Nanobody Edits Against a DUF1844 Domain-Containing Protein

The target is a DUF1844 domain-containing protein from Deinococcus; the sequence shown may be one domain of it.

Target sequence: MPNADFVGLVQSLLSTAEGAMGEFSPVHHRVQNDGLARDRAKKTVESSLRLLIMLQEKTRGNLDFTESDILSSAIQVVRDYHHQFEA

Starting nanobody sequence: EVQLQASGGGFVQPGGSLRLSCAASGYTYGIFYVGWFRQAPGKEREFVSAITTYLPPKTYYADSVKGRFTISRDNSKNTVYLQMNSLRAEDTATYYCAPARRTFGGFRVSSPDYWGQGTQVTVSS

Backbone model:
């Protein structure tokens, strides 16, 4: 079993990035053209991504397979969120 | 590789109800969303509903189903449910469940070429 506190931390960082996506629904994002709010949401996603990558670096060699997979999967998802701001 | 199997479809009269099940087999830890999608003949696949796999659960619905459909998850059975109430003829479709990923436009399947087996829902007058 992966460490529950580790999983919870990864999920919290993912949830923060996902929350930034939800604050600017696809309709509001497209219609509002709110550059400041969009930029803040993008920075929130960037911050979550940086924290997840830092976590991966600091835990190298100390995660079981499941923990490593959960973390790398979360990074992939949050990278996708970040890329959506640039599309 | 994870497999998500949809079941519980059938025939129902307009206004009726059905509950669909999405059972996961295999390894699921890297999946953060499970989504329901549907495709009617001659139409494109569309998003129906999604739920997070982590707690507390967050749920999402397409506008066309809000207030009529409820998504839920039973962690002990590794199964996601879609309760469909007040069914209409336009809900007739093959329903699929898949690992999903949030987009600004809603949700998409995590793998662009993923197509698991679906379950047929037919709402006939």
């Amino acid at each position: 079993m992966p460490n529950a506190d580790f999983v919870g931390l990864v999920q919290s960082l993912l949830s923060t990035a996902e929350g930034a996506m939800g604050e600017f629904s696809p309709v509001h994002h497209r219609v509002q053209n709110d550059g400041l709010a969009r930029d803040r949401a993008k920075k929130t996603v960037e911050s979550s991504l940086r924290l997840l990558i830092m976590l991966q670096e600091k835990t190298r060699g100390n995660l079981d397979f499941t923990e490593s997979d959960i973390l790398s999967s979360a990074i992939q998802v949050v990278r996708d969120y970040h890329h959506q701001f640039e599309a | 590789e994870v497999q998500l199997q949809a079941s519980g479809g059938g025939f129902v009269q307009p206004g009726g109800s059905l509950r669909l099940s999405c059972a996961a087999s295999g390894y699921t830890y890297g999946i953060f969303y499970v989504g329901w999608f549907r495709q009617a003949p001659g139409k494109e696949r569309e998003f129906v509903s999604a739920i997070t796999t982590y707690l507390p659960p967050k749920t999402y619905y397409a506008d066309s189903v809000k207030g009529r459909f409820t998504i839920s998850r039973d962690n002990s059975k590794n199964t996601v449910y879609l309760q469909m109430n007040s069914l209409r003829a336009e809900d007739t479709a093959t329903y699929y469940c898949a690992p999903a990923r949030r987009t600004f436009g809603g949700f998409r399947v995590s793998s662009p070429d993923y197509w698991g087996q679906g379950t047929q829902v037919t709402v006939s007058s």

The structures, contacts and changes in binding described here are all computed predictions, not laboratory observations. Residues are numbered sequentially along each chain shown.

1. Problem: Can the binder's third loop (CDR3) accept smaller or differently shaped side chains? This round makes two edits to the starting design, Arg101Lys and Phe104Ser. Arg101 lies against target Val77 and Asp80. Phe104 covers target Met21, Pro26, Gln84 and Phe85, and its backbone hydrogen-bonds to Gln84.
Solution: Predicted affinity falls sharply, and the starting design remains the running best. The model does not settle on a dependable pose, so the new contacts cannot be read. Lysine keeps the positive charge at 101, while serine removes a large aromatic surface at 104. That loss is a plausible cause, though the two edits are not separated.

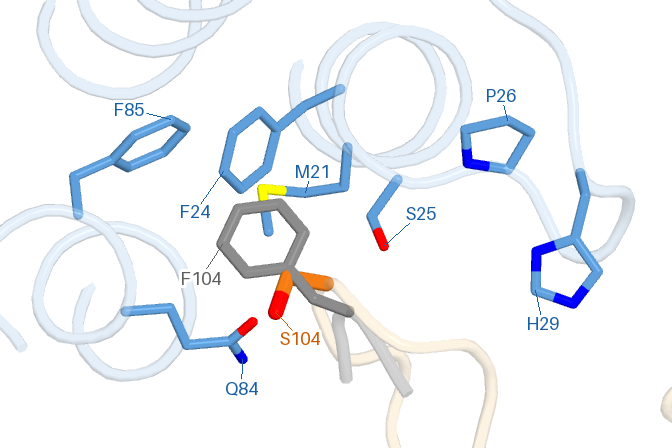
Close-up of the binder edit Phe104Ser, with the old side chain gray, the new one orange, and target residues including Met21, Phe24, Pro26, Gln84 and Phe85 blue. Only one of the repeated predictions is pictured each time, with dashes for its possible hydrogen bonds; a bond that most other predictions lack is treated as absent in the text.

2. Problem: What if several contact residues are trimmed at once? The edits are Tyr29Ser, Gly30Ser, Tyr54Gly and Arg101Leu. In CDR1, Tyr29 rests on target Pro2, Thr66 and Ile70, while Gly30 only just reaches Asp69 and Ser73. In CDR2, Tyr54 covers target Gln11, Leu14 and Ser15. Arg101 lies against Val77 and Asp80.
Solution: The variant ranks worse, so the running best is unchanged. Ser30 gains a hydrogen bond to target Asp69, but Ser29 keeps only Ile70, Gly54 hardly reaches Gln11, and Leu101 keeps Val77 without Asp80. One new polar contact probably cannot repay the lost tyrosine surface, although four edits share the result.

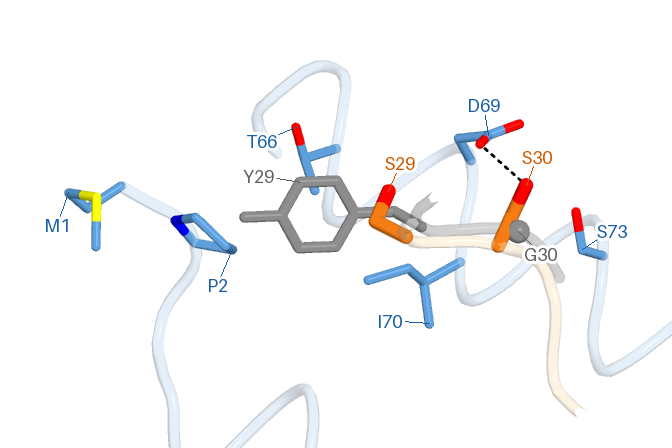
Close-up of the binder edits Tyr29Ser and Gly30Ser, with target residues including Pro2, Thr66, Asp69, Ile70 and Ser73.

3. Problem: Do aromatic swaps and a new charge suit the interface? This round combines Tyr27Phe, Gly30Leu, Tyr54Arg and Phe104Tyr. Tyr27, in CDR1, touches target Phe65, Thr66 and Asp69 and hydrogen-bonds to Asp69. Gly30 is again at the edge of Asp69 and Ser73, Tyr54 sits over Gln11, Leu14 and Ser15, and Phe104 occupies the patch formed by Met21, Pro26, Gln84 and Phe85.
Solution: The combination is predicted to be strongly damaging and is not carried forward. No reliable placement emerges for any of the new side chains. Phenylalanine at 27 lacks the hydroxyl of tyrosine, so losing the polar link to Asp69 may contribute, but the round cannot say which edit matters most.

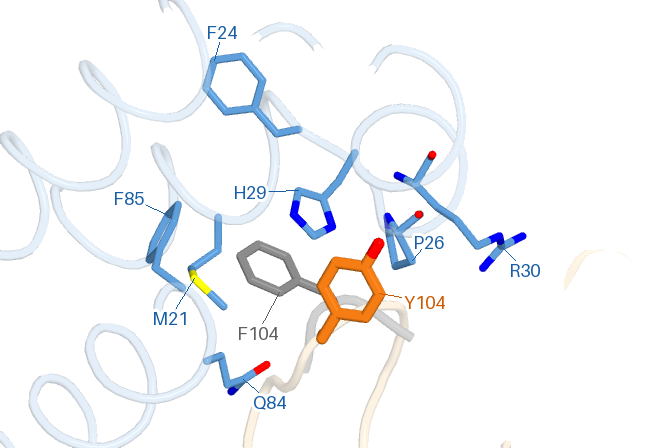
Close-up of the binder edit Phe104Tyr, with the variant laid onto the earlier design's pose and target residues including Met21, Phe24, Pro26, Gln84 and Phe85.

4. Problem: Is a charged residue the best choice beside target Glu18? The edits are Gly30Thr and Lys58Phe. Gly30 makes only marginal contact with Asp69 and Ser73. Lys58, in CDR2, hydrogen-bonds to target Ser15 and forms a salt bridge with Glu18.
Solution: This pair is expected to enhance affinity by a large margin, and it becomes the running best. Thr30 now rests on Asp69, Ile70 and Ser73, while Phe58 covers Ser15, Glu18 and Gly19. Some CDR3 contacts are lost, including the Arg102 backbone hydrogen bond to Gln84. Added side-chain surface at both positions may outweigh the lost salt bridge, but the gain belongs to the pair.

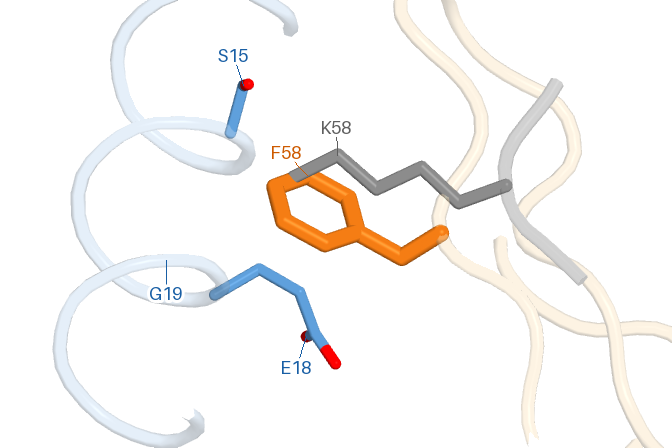
Close-up of the binder edit Lys58Phe, with target residues Ser15, Glu18 and Gly19.

5. Problem: What happens when side chains are removed from CDR1? The edits are Thr30Gly, which restores the starting residue, and Tyr33Gly. Thr30 touches target Asp69, Ile70 and Ser73. Tyr33 lies against Glu18 and hydrogen-bonds to both Glu18 and Tyr81.
Solution: Predicted binding drops heavily, and the running best stays in place. Gly30 retains only a faint approach to Asp69 and Ser73, and Gly33 has no lasting target contact. Arg102 regains its backbone hydrogen bond to Gln84, evidently without compensating. Glycine has no side chain with which to replace either set of contacts, but the round does not divide the loss between them.

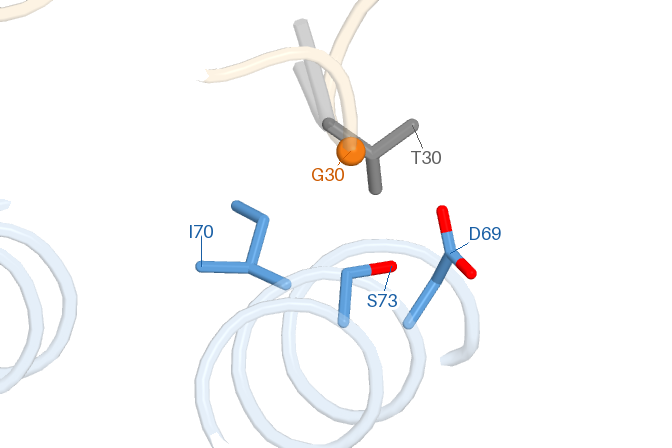
Close-up of the binder edit Thr30Gly, with target residues Asp69, Ile70 and Ser73.

6. Problem: Can aliphatic residues stand in for aromatic ones? This round tests Tyr27Ile, Thr30Lys, Phe32Ile and Tyr54Leu. Tyr27 touches and hydrogen-bonds to target Asp69. Thr30 contacts Asp69, Ile70 and Ser73. Phe32, in CDR1, fills a patch of Leu14, Ser73, Ala74 and Val77, and Tyr54 covers Gln11, Leu14 and Ser15.
Solution: The set is predicted to diminish binding severely, so none of it is kept. The modelled complex is too uncertain to assign new contacts. Three aromatic rings are lost together, which probably leaves less surface against the target. The separate effect of lysine at 30 remains unknown.

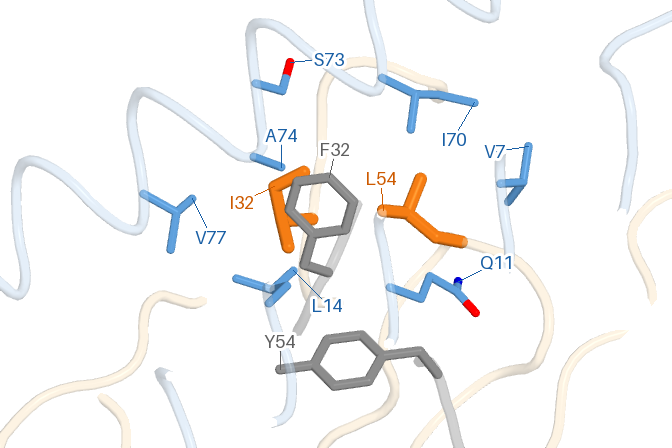
Close-up of the binder edits Phe32Ile and Tyr54Leu, with target residues including Gln11, Leu14, Ser73, Ala74 and Val77.

7. Problem: Does position 104 accept a long charged side chain? Phe104Arg is paired with Tyr54Ile. In the running best, Phe104 lies against target Phe24, Pro26 and Gln84, with its backbone hydrogen-bonded to Gln84. Tyr54 covers Gln11, Leu14 and Ser15.
Solution: The pair ranks far worse, leaving the running best as it was. Neither new residue has a trustworthy modelled position. Arginine brings a positive charge to a spot lined partly by Phe24 and Pro26, a likely mismatch. The change from tyrosine to isoleucine may also contribute.

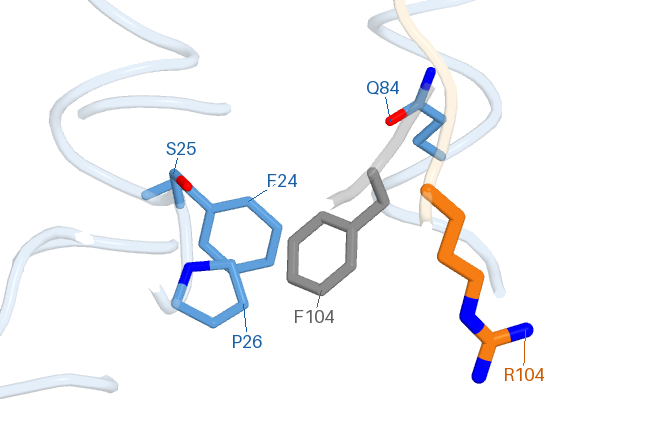
Close-up of the binder edit Phe104Arg, with the variant laid onto the earlier design's pose and target residues Phe24, Ser25, Pro26 and Gln84.

8. Problem: Could two smaller polar side chains hold the same ground? The edits are Tyr27His and Phe104Ser. Tyr27 touches target Asp69 and hydrogen-bonds to it, while Phe104 reaches Phe24, Pro26 and Gln84 and has its backbone bond to Gln84.
Solution: A large loss of affinity is predicted, and the edits are dropped. His27 makes no steady target contact. Ser104 keeps some contact with Gln84 but loses Phe24, Pro26 and the backbone hydrogen bond, and neighboring Arg102 also loses Met21. Serine is probably too small to cover this hydrophobic patch, though the loss at 27 is mixed into the result.

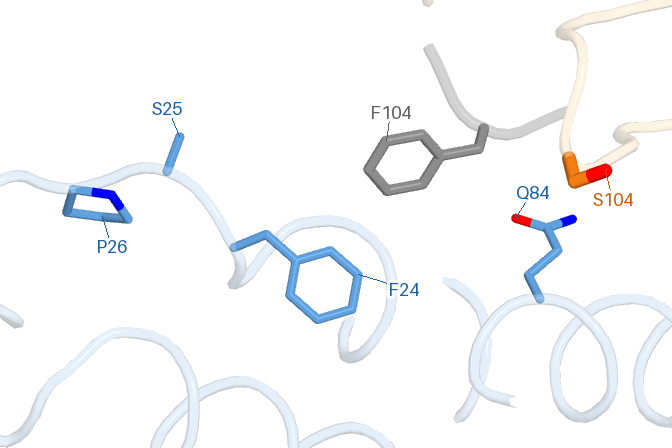
Close-up of the binder edit Phe104Ser, with target residues Phe24, Ser25, Pro26 and Gln84.

9. Problem: How much do the two CDR3 arginines matter? This round makes Arg101Asn and Arg102Leu. Arg101 forms a salt bridge with target Asp80. Arg102 forms one with Glu18 and also touches Met21 and Tyr81.
Solution: Affinity is expected to be reduced, and the running best does not change. Asn101 has no steady target contact, while Leu102 rests on Met21 and Ser25. Phe104 picks up Met21 and Phe85 but gives up Pro26. Both salt bridges are gone, and neither uncharged replacement can restore them, which may explain the decline.

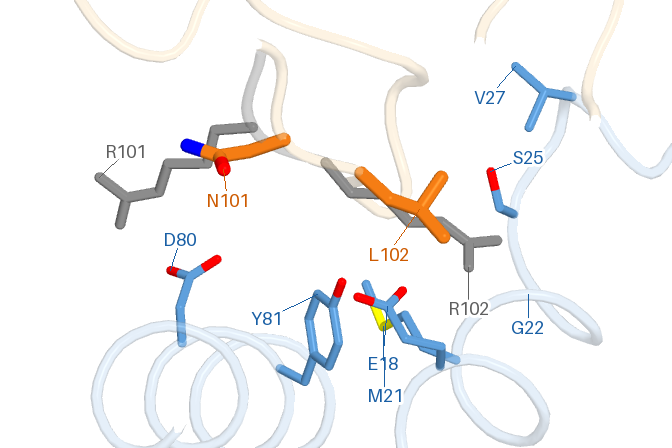
Close-up of the binder edits Arg102Leu and Arg101Asn, with target residues including Glu18, Met21, Ser25, Asp80 and Tyr81.

10. Problem: Would leucines make CDR1 a better match for its hydrophobic neighbors? The edits are Tyr29Leu and Thr30Leu. Tyr29 sits against target Pro2, Thr66 and Ile70, and Thr30 against Asp69, Ile70 and Ser73.
Solution: The model forecasts a large drop, so both edits are set aside. Leu29 retains only Ile70, while Leu30 retains Asp69 and Ile70 but not Ser73. Tyr27 also loses its hydrogen bond to Asp69, and Phe58 loses Ser15. Leucine is hydrophobic but lacks tyrosine's aromatic ring, so it may cover less of the surface around position 29.

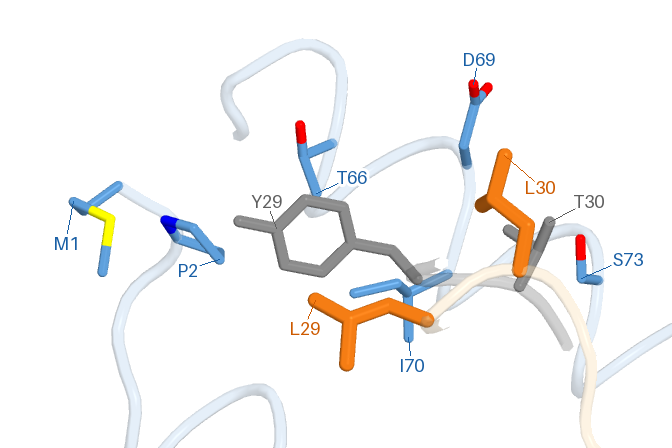
Close-up of the binder edits Tyr29Leu and Thr30Leu, with target residues including Pro2, Thr66, Asp69, Ile70 and Ser73.

11. Problem: Can CDR2 trade its tyrosine for a compact polar residue? Tyr54Asn is tested with Pro56Leu. Tyr54 covers target Gln11, Leu14 and Ser15, while Pro56 only skims Ser15.
Solution: This variant is predicted to bind much more weakly and is not adopted. Asn54 holds on to Gln11 alone, and Leu56 has no steady target contact. Phe104 gains Met21 and Phe85, but Phe58 loses Ser15. Asparagine's smaller side chain probably leaves Leu14 and Ser15 uncovered, with any effect of Pro56Leu still unresolved.

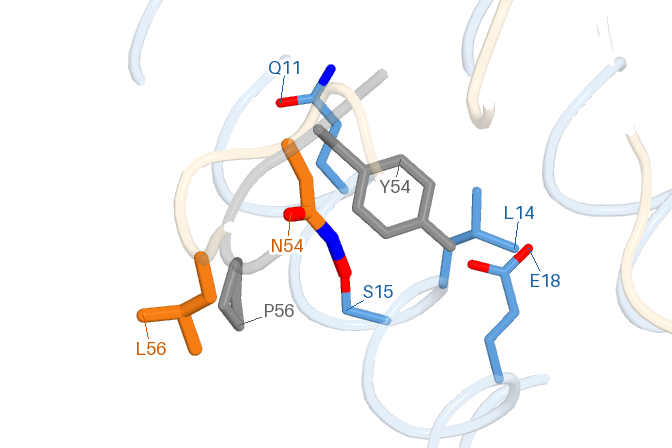
Close-up of the binder edits Tyr54Asn and Pro56Leu, with target residues Gln11, Leu14, Ser15 and Glu18.

12. Problem: Can new polar and charged contacts replace aromatic ones? The edits are Tyr27Lys, Tyr29Gln, Thr52Lys and Phe58Leu. Tyr27 touches and hydrogen-bonds to target Asp69; Tyr29 touches Pro2, Thr66 and Ile70. In CDR2, Thr52 lies against Glu18, and Phe58 covers Ser15, Glu18 and Gly19.
Solution: The set is predicted to be tolerated, with affinity about level, so it does not displace the running best. Lys27 forms a salt bridge with Asp69, and Lys52 hydrogen-bonds to Ser15. Gln29 keeps only Ile70, and Leu58 loses steady contact. The new polar interactions may balance the lost aromatic surface, but no single edit can be called neutral.

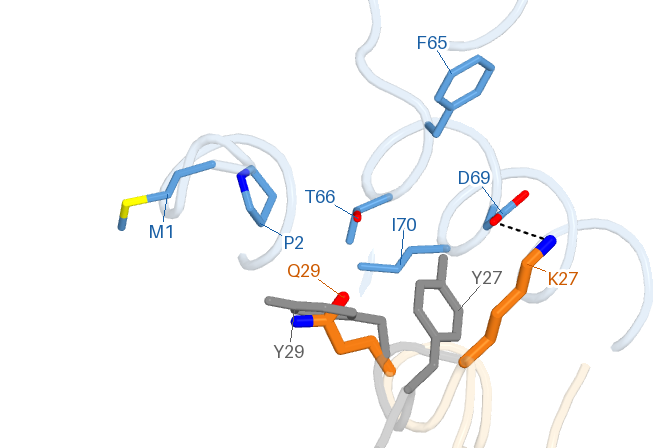
Close-up of the binder edits Tyr29Gln and Tyr27Lys, with target residues including Pro2, Phe65, Thr66, Asp69 and Ile70.

13. Problem: Does a positive charge work at position 54? Tyr54Lys is joined by Phe104Ser. Tyr54 rests on target Gln11, Leu14 and Ser15. Phe104 contacts Phe24, Pro26 and Gln84, with a backbone hydrogen bond to Gln84.
Solution: Predicted affinity again falls steeply, and the running best is retained. The new contacts remain unclear because the modelled pose is unreliable. Two aromatic side chains disappear at once, so lost surface is a reasonable explanation. Whether lysine at 54 would be harmful alone is not shown.

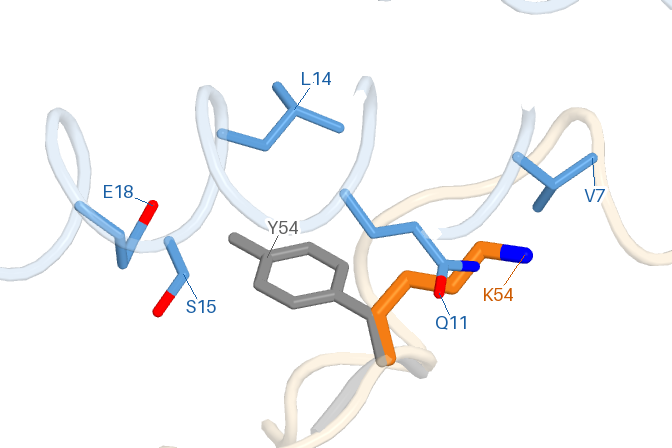
Close-up of the binder edit Tyr54Lys, with the variant laid onto the earlier design's pose and target residues including Gln11, Leu14, Ser15 and Glu18.

14. Problem: Is there another workable pairing at the tip of CDR3? The edits are Arg102Asn and Phe104Ile. Arg102 forms a salt bridge with target Glu18 and touches Met21 and Tyr81. Phe104 touches Phe24, Pro26 and Gln84, and its backbone hydrogen-bonds to Gln84.
Solution: The pair is predicted to be advantageous and becomes the running best. Asn102 touches and hydrogen-bonds to Tyr81, while its backbone bonds to Gln84. Ile104 keeps only Gln84, and Tyr27 regains Thr66. The polar contacts of asparagine may offset the lost salt bridge; the contacts offer no clear benefit from isoleucine itself.

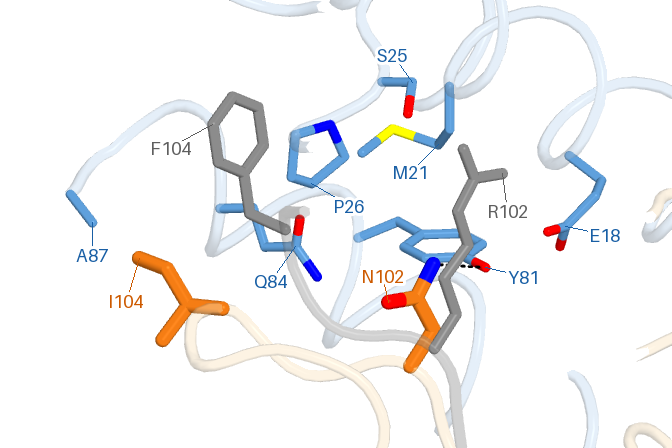
Close-up of the binder edits Arg102Asn and Phe104Ile, with target residues including Glu18, Met21, Pro26, Tyr81 and Gln84.

15. Problem: With Asn102 in place, what follows from restoring the aromatic residue at 104 and changing its surroundings? The edits are Tyr33Val, Thr103Ser, Ile104Phe and Arg108Phe. Tyr33 touches target Glu18 and Val77 and hydrogen-bonds to Glu18 and Tyr81. Thr103 is at the fringe of Gln84, Ile104 touches Gln84, and Arg108 has no steady target contact.
Solution: This version ranks better and replaces the running best. Phe104 covers Met21, Phe24, Gln84 and Phe85, and its backbone bonds to Gln84. Val33 makes no steady contact; Ser103 and Phe108 add only marginal ones. Asn102 now hydrogen-bonds to Glu18 instead of Tyr81. The broader aromatic contact at 104 is a likely contributor, though not an isolated one.

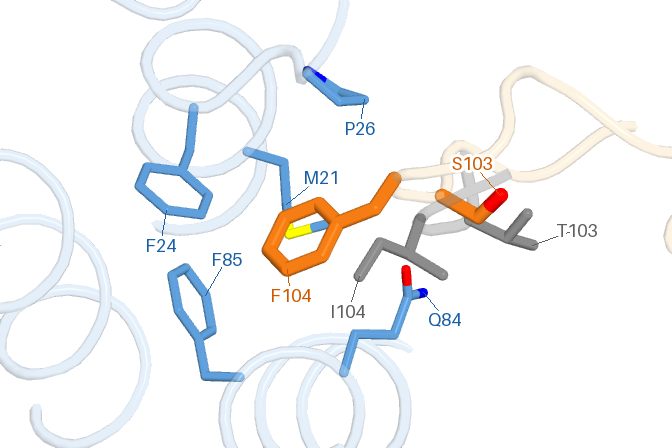
Close-up of the binder edits Ile104Phe and Thr103Ser, with the old binder laid onto the new pose and target residues Met21, Phe24, Pro26, Gln84 and Phe85.

16. Problem: Would more arginine in CDR1 help, with other changes in CDR2 and CDR3? The edits are Tyr29Arg, Thr30Arg, Thr52Phe and Arg101Gln. Tyr29 touches target Pro2, Thr66 and Ile70; Thr30 touches Asp69, Ile70 and Ser73. Thr52 lies against Glu18, while Arg101 touches Val77 and Tyr81 and forms a salt bridge with Asp80.
Solution: The combination is expected to reduce affinity greatly, so the running best stands. No new contact can be assigned with confidence. Glutamine is uncharged and cannot preserve the salt bridge to Asp80, one plausible weakness among four simultaneous edits.

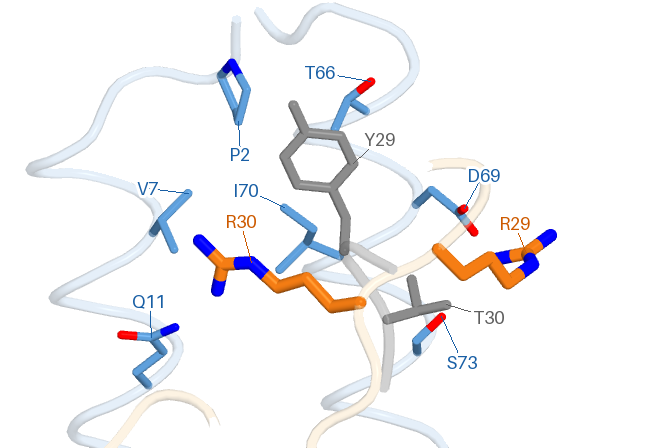
Close-up of the binder edits Thr30Arg and Tyr29Arg, with the variant laid onto the earlier design's pose and target residues including Pro2, Thr66, Asp69, Ile70 and Ser73.

17. Problem: Can aliphatic side chains serve at both 27 and 104? The edits are Tyr27Leu and Phe104Ile. Tyr27 touches and hydrogen-bonds to target Asp69. Phe104 covers Met21, Phe24, Gln84 and Phe85, with a backbone hydrogen bond to Gln84.
Solution: Binding is predicted to weaken dramatically, and neither edit is accepted. Leu27 has no steady target contact. Ile104 preserves Phe24, Gln84 and the backbone bond but loses Met21 and Phe85. Leucine cannot supply tyrosine's polar link to Asp69, and isoleucine lacks the aromatic ring at 104; either loss could contribute.

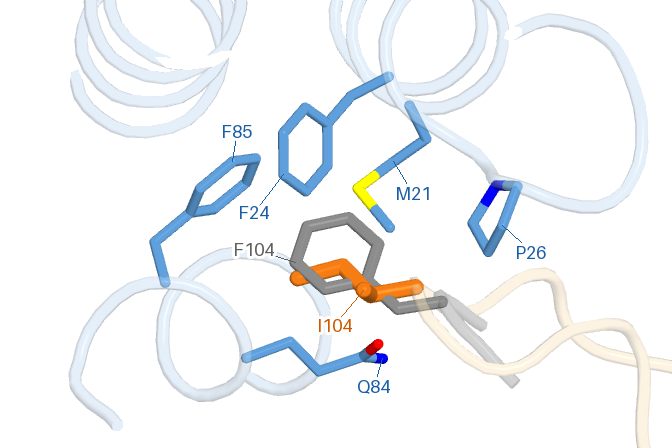
Close-up of the binder edit Phe104Ile, with target residues Met21, Phe24, Pro26, Gln84 and Phe85.

The overall best is the design from round 15. It is predicted to bind far better than the starting design, from which it differs by Gly30Thr, Tyr33Val, Lys58Phe, Arg102Asn, Thr103Ser and Arg108Phe.

Final nanobody sequence: EVQLQASGGGFVQPGGSLRLSCAASGYTYTIFVVGWFRQAPGKEREFVSAITTYLPPFTYYADSVKGRFTISRDNSKNTVYLQMNSLRAEDTATYYCAPARNSFGGFFVSSPDYWGQGTQVTVSS

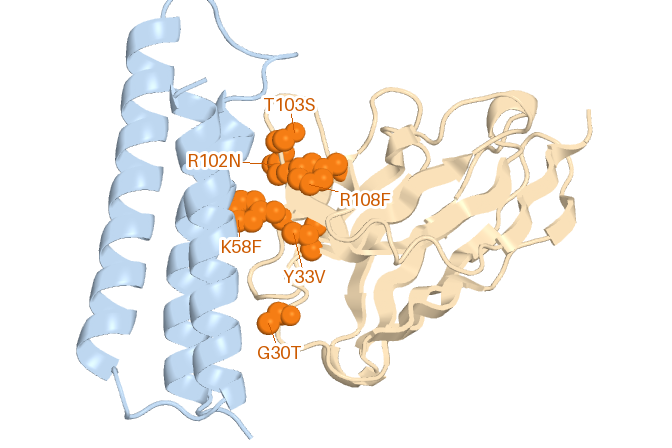
The whole final complex, with the target pale blue, the binder pale orange, and side chains that differ from the start shown as orange spheres.

What this target wants from a binder, as far as the predictions show, is broad aromatic contact supported by a few well-placed polar links. In CDR1, they favor Tyr27 near target Asp69, Tyr29 over Pro2, Thr66 and Ile70, Thr30 beside Asp69, Ile70 and Ser73, and Phe32 against Leu14, Ala74 and Val77. Lysine at 27 and glutamine at 29 appear in the one level-ranking combination, so those tyrosines are preferences rather than proven requirements.

In CDR2, Tyr54 suits Gln11, Leu14 and Ser15; every round that replaces it ranks worse, always alongside other edits. Phe58 is favored over lysine as part of a pair, although leucine appears in the level-ranking set. In CDR3, Arg101 suits Asp80, and Asn102 can link to Glu18 or Tyr81. Phe104 is the favored cover for Met21, Phe24 and Phe85, while isoleucine there has mixed results that depend on its companions.

The predictions advise against serine or arginine at 104, against trimming Tyr54, and against giving up the charge at 101 without a replacement contact. Position 33 is less clear: valine appears in an improved combination, glycine in a much poorer one. Because every round changes several residues, these remain guides to test one edit at a time.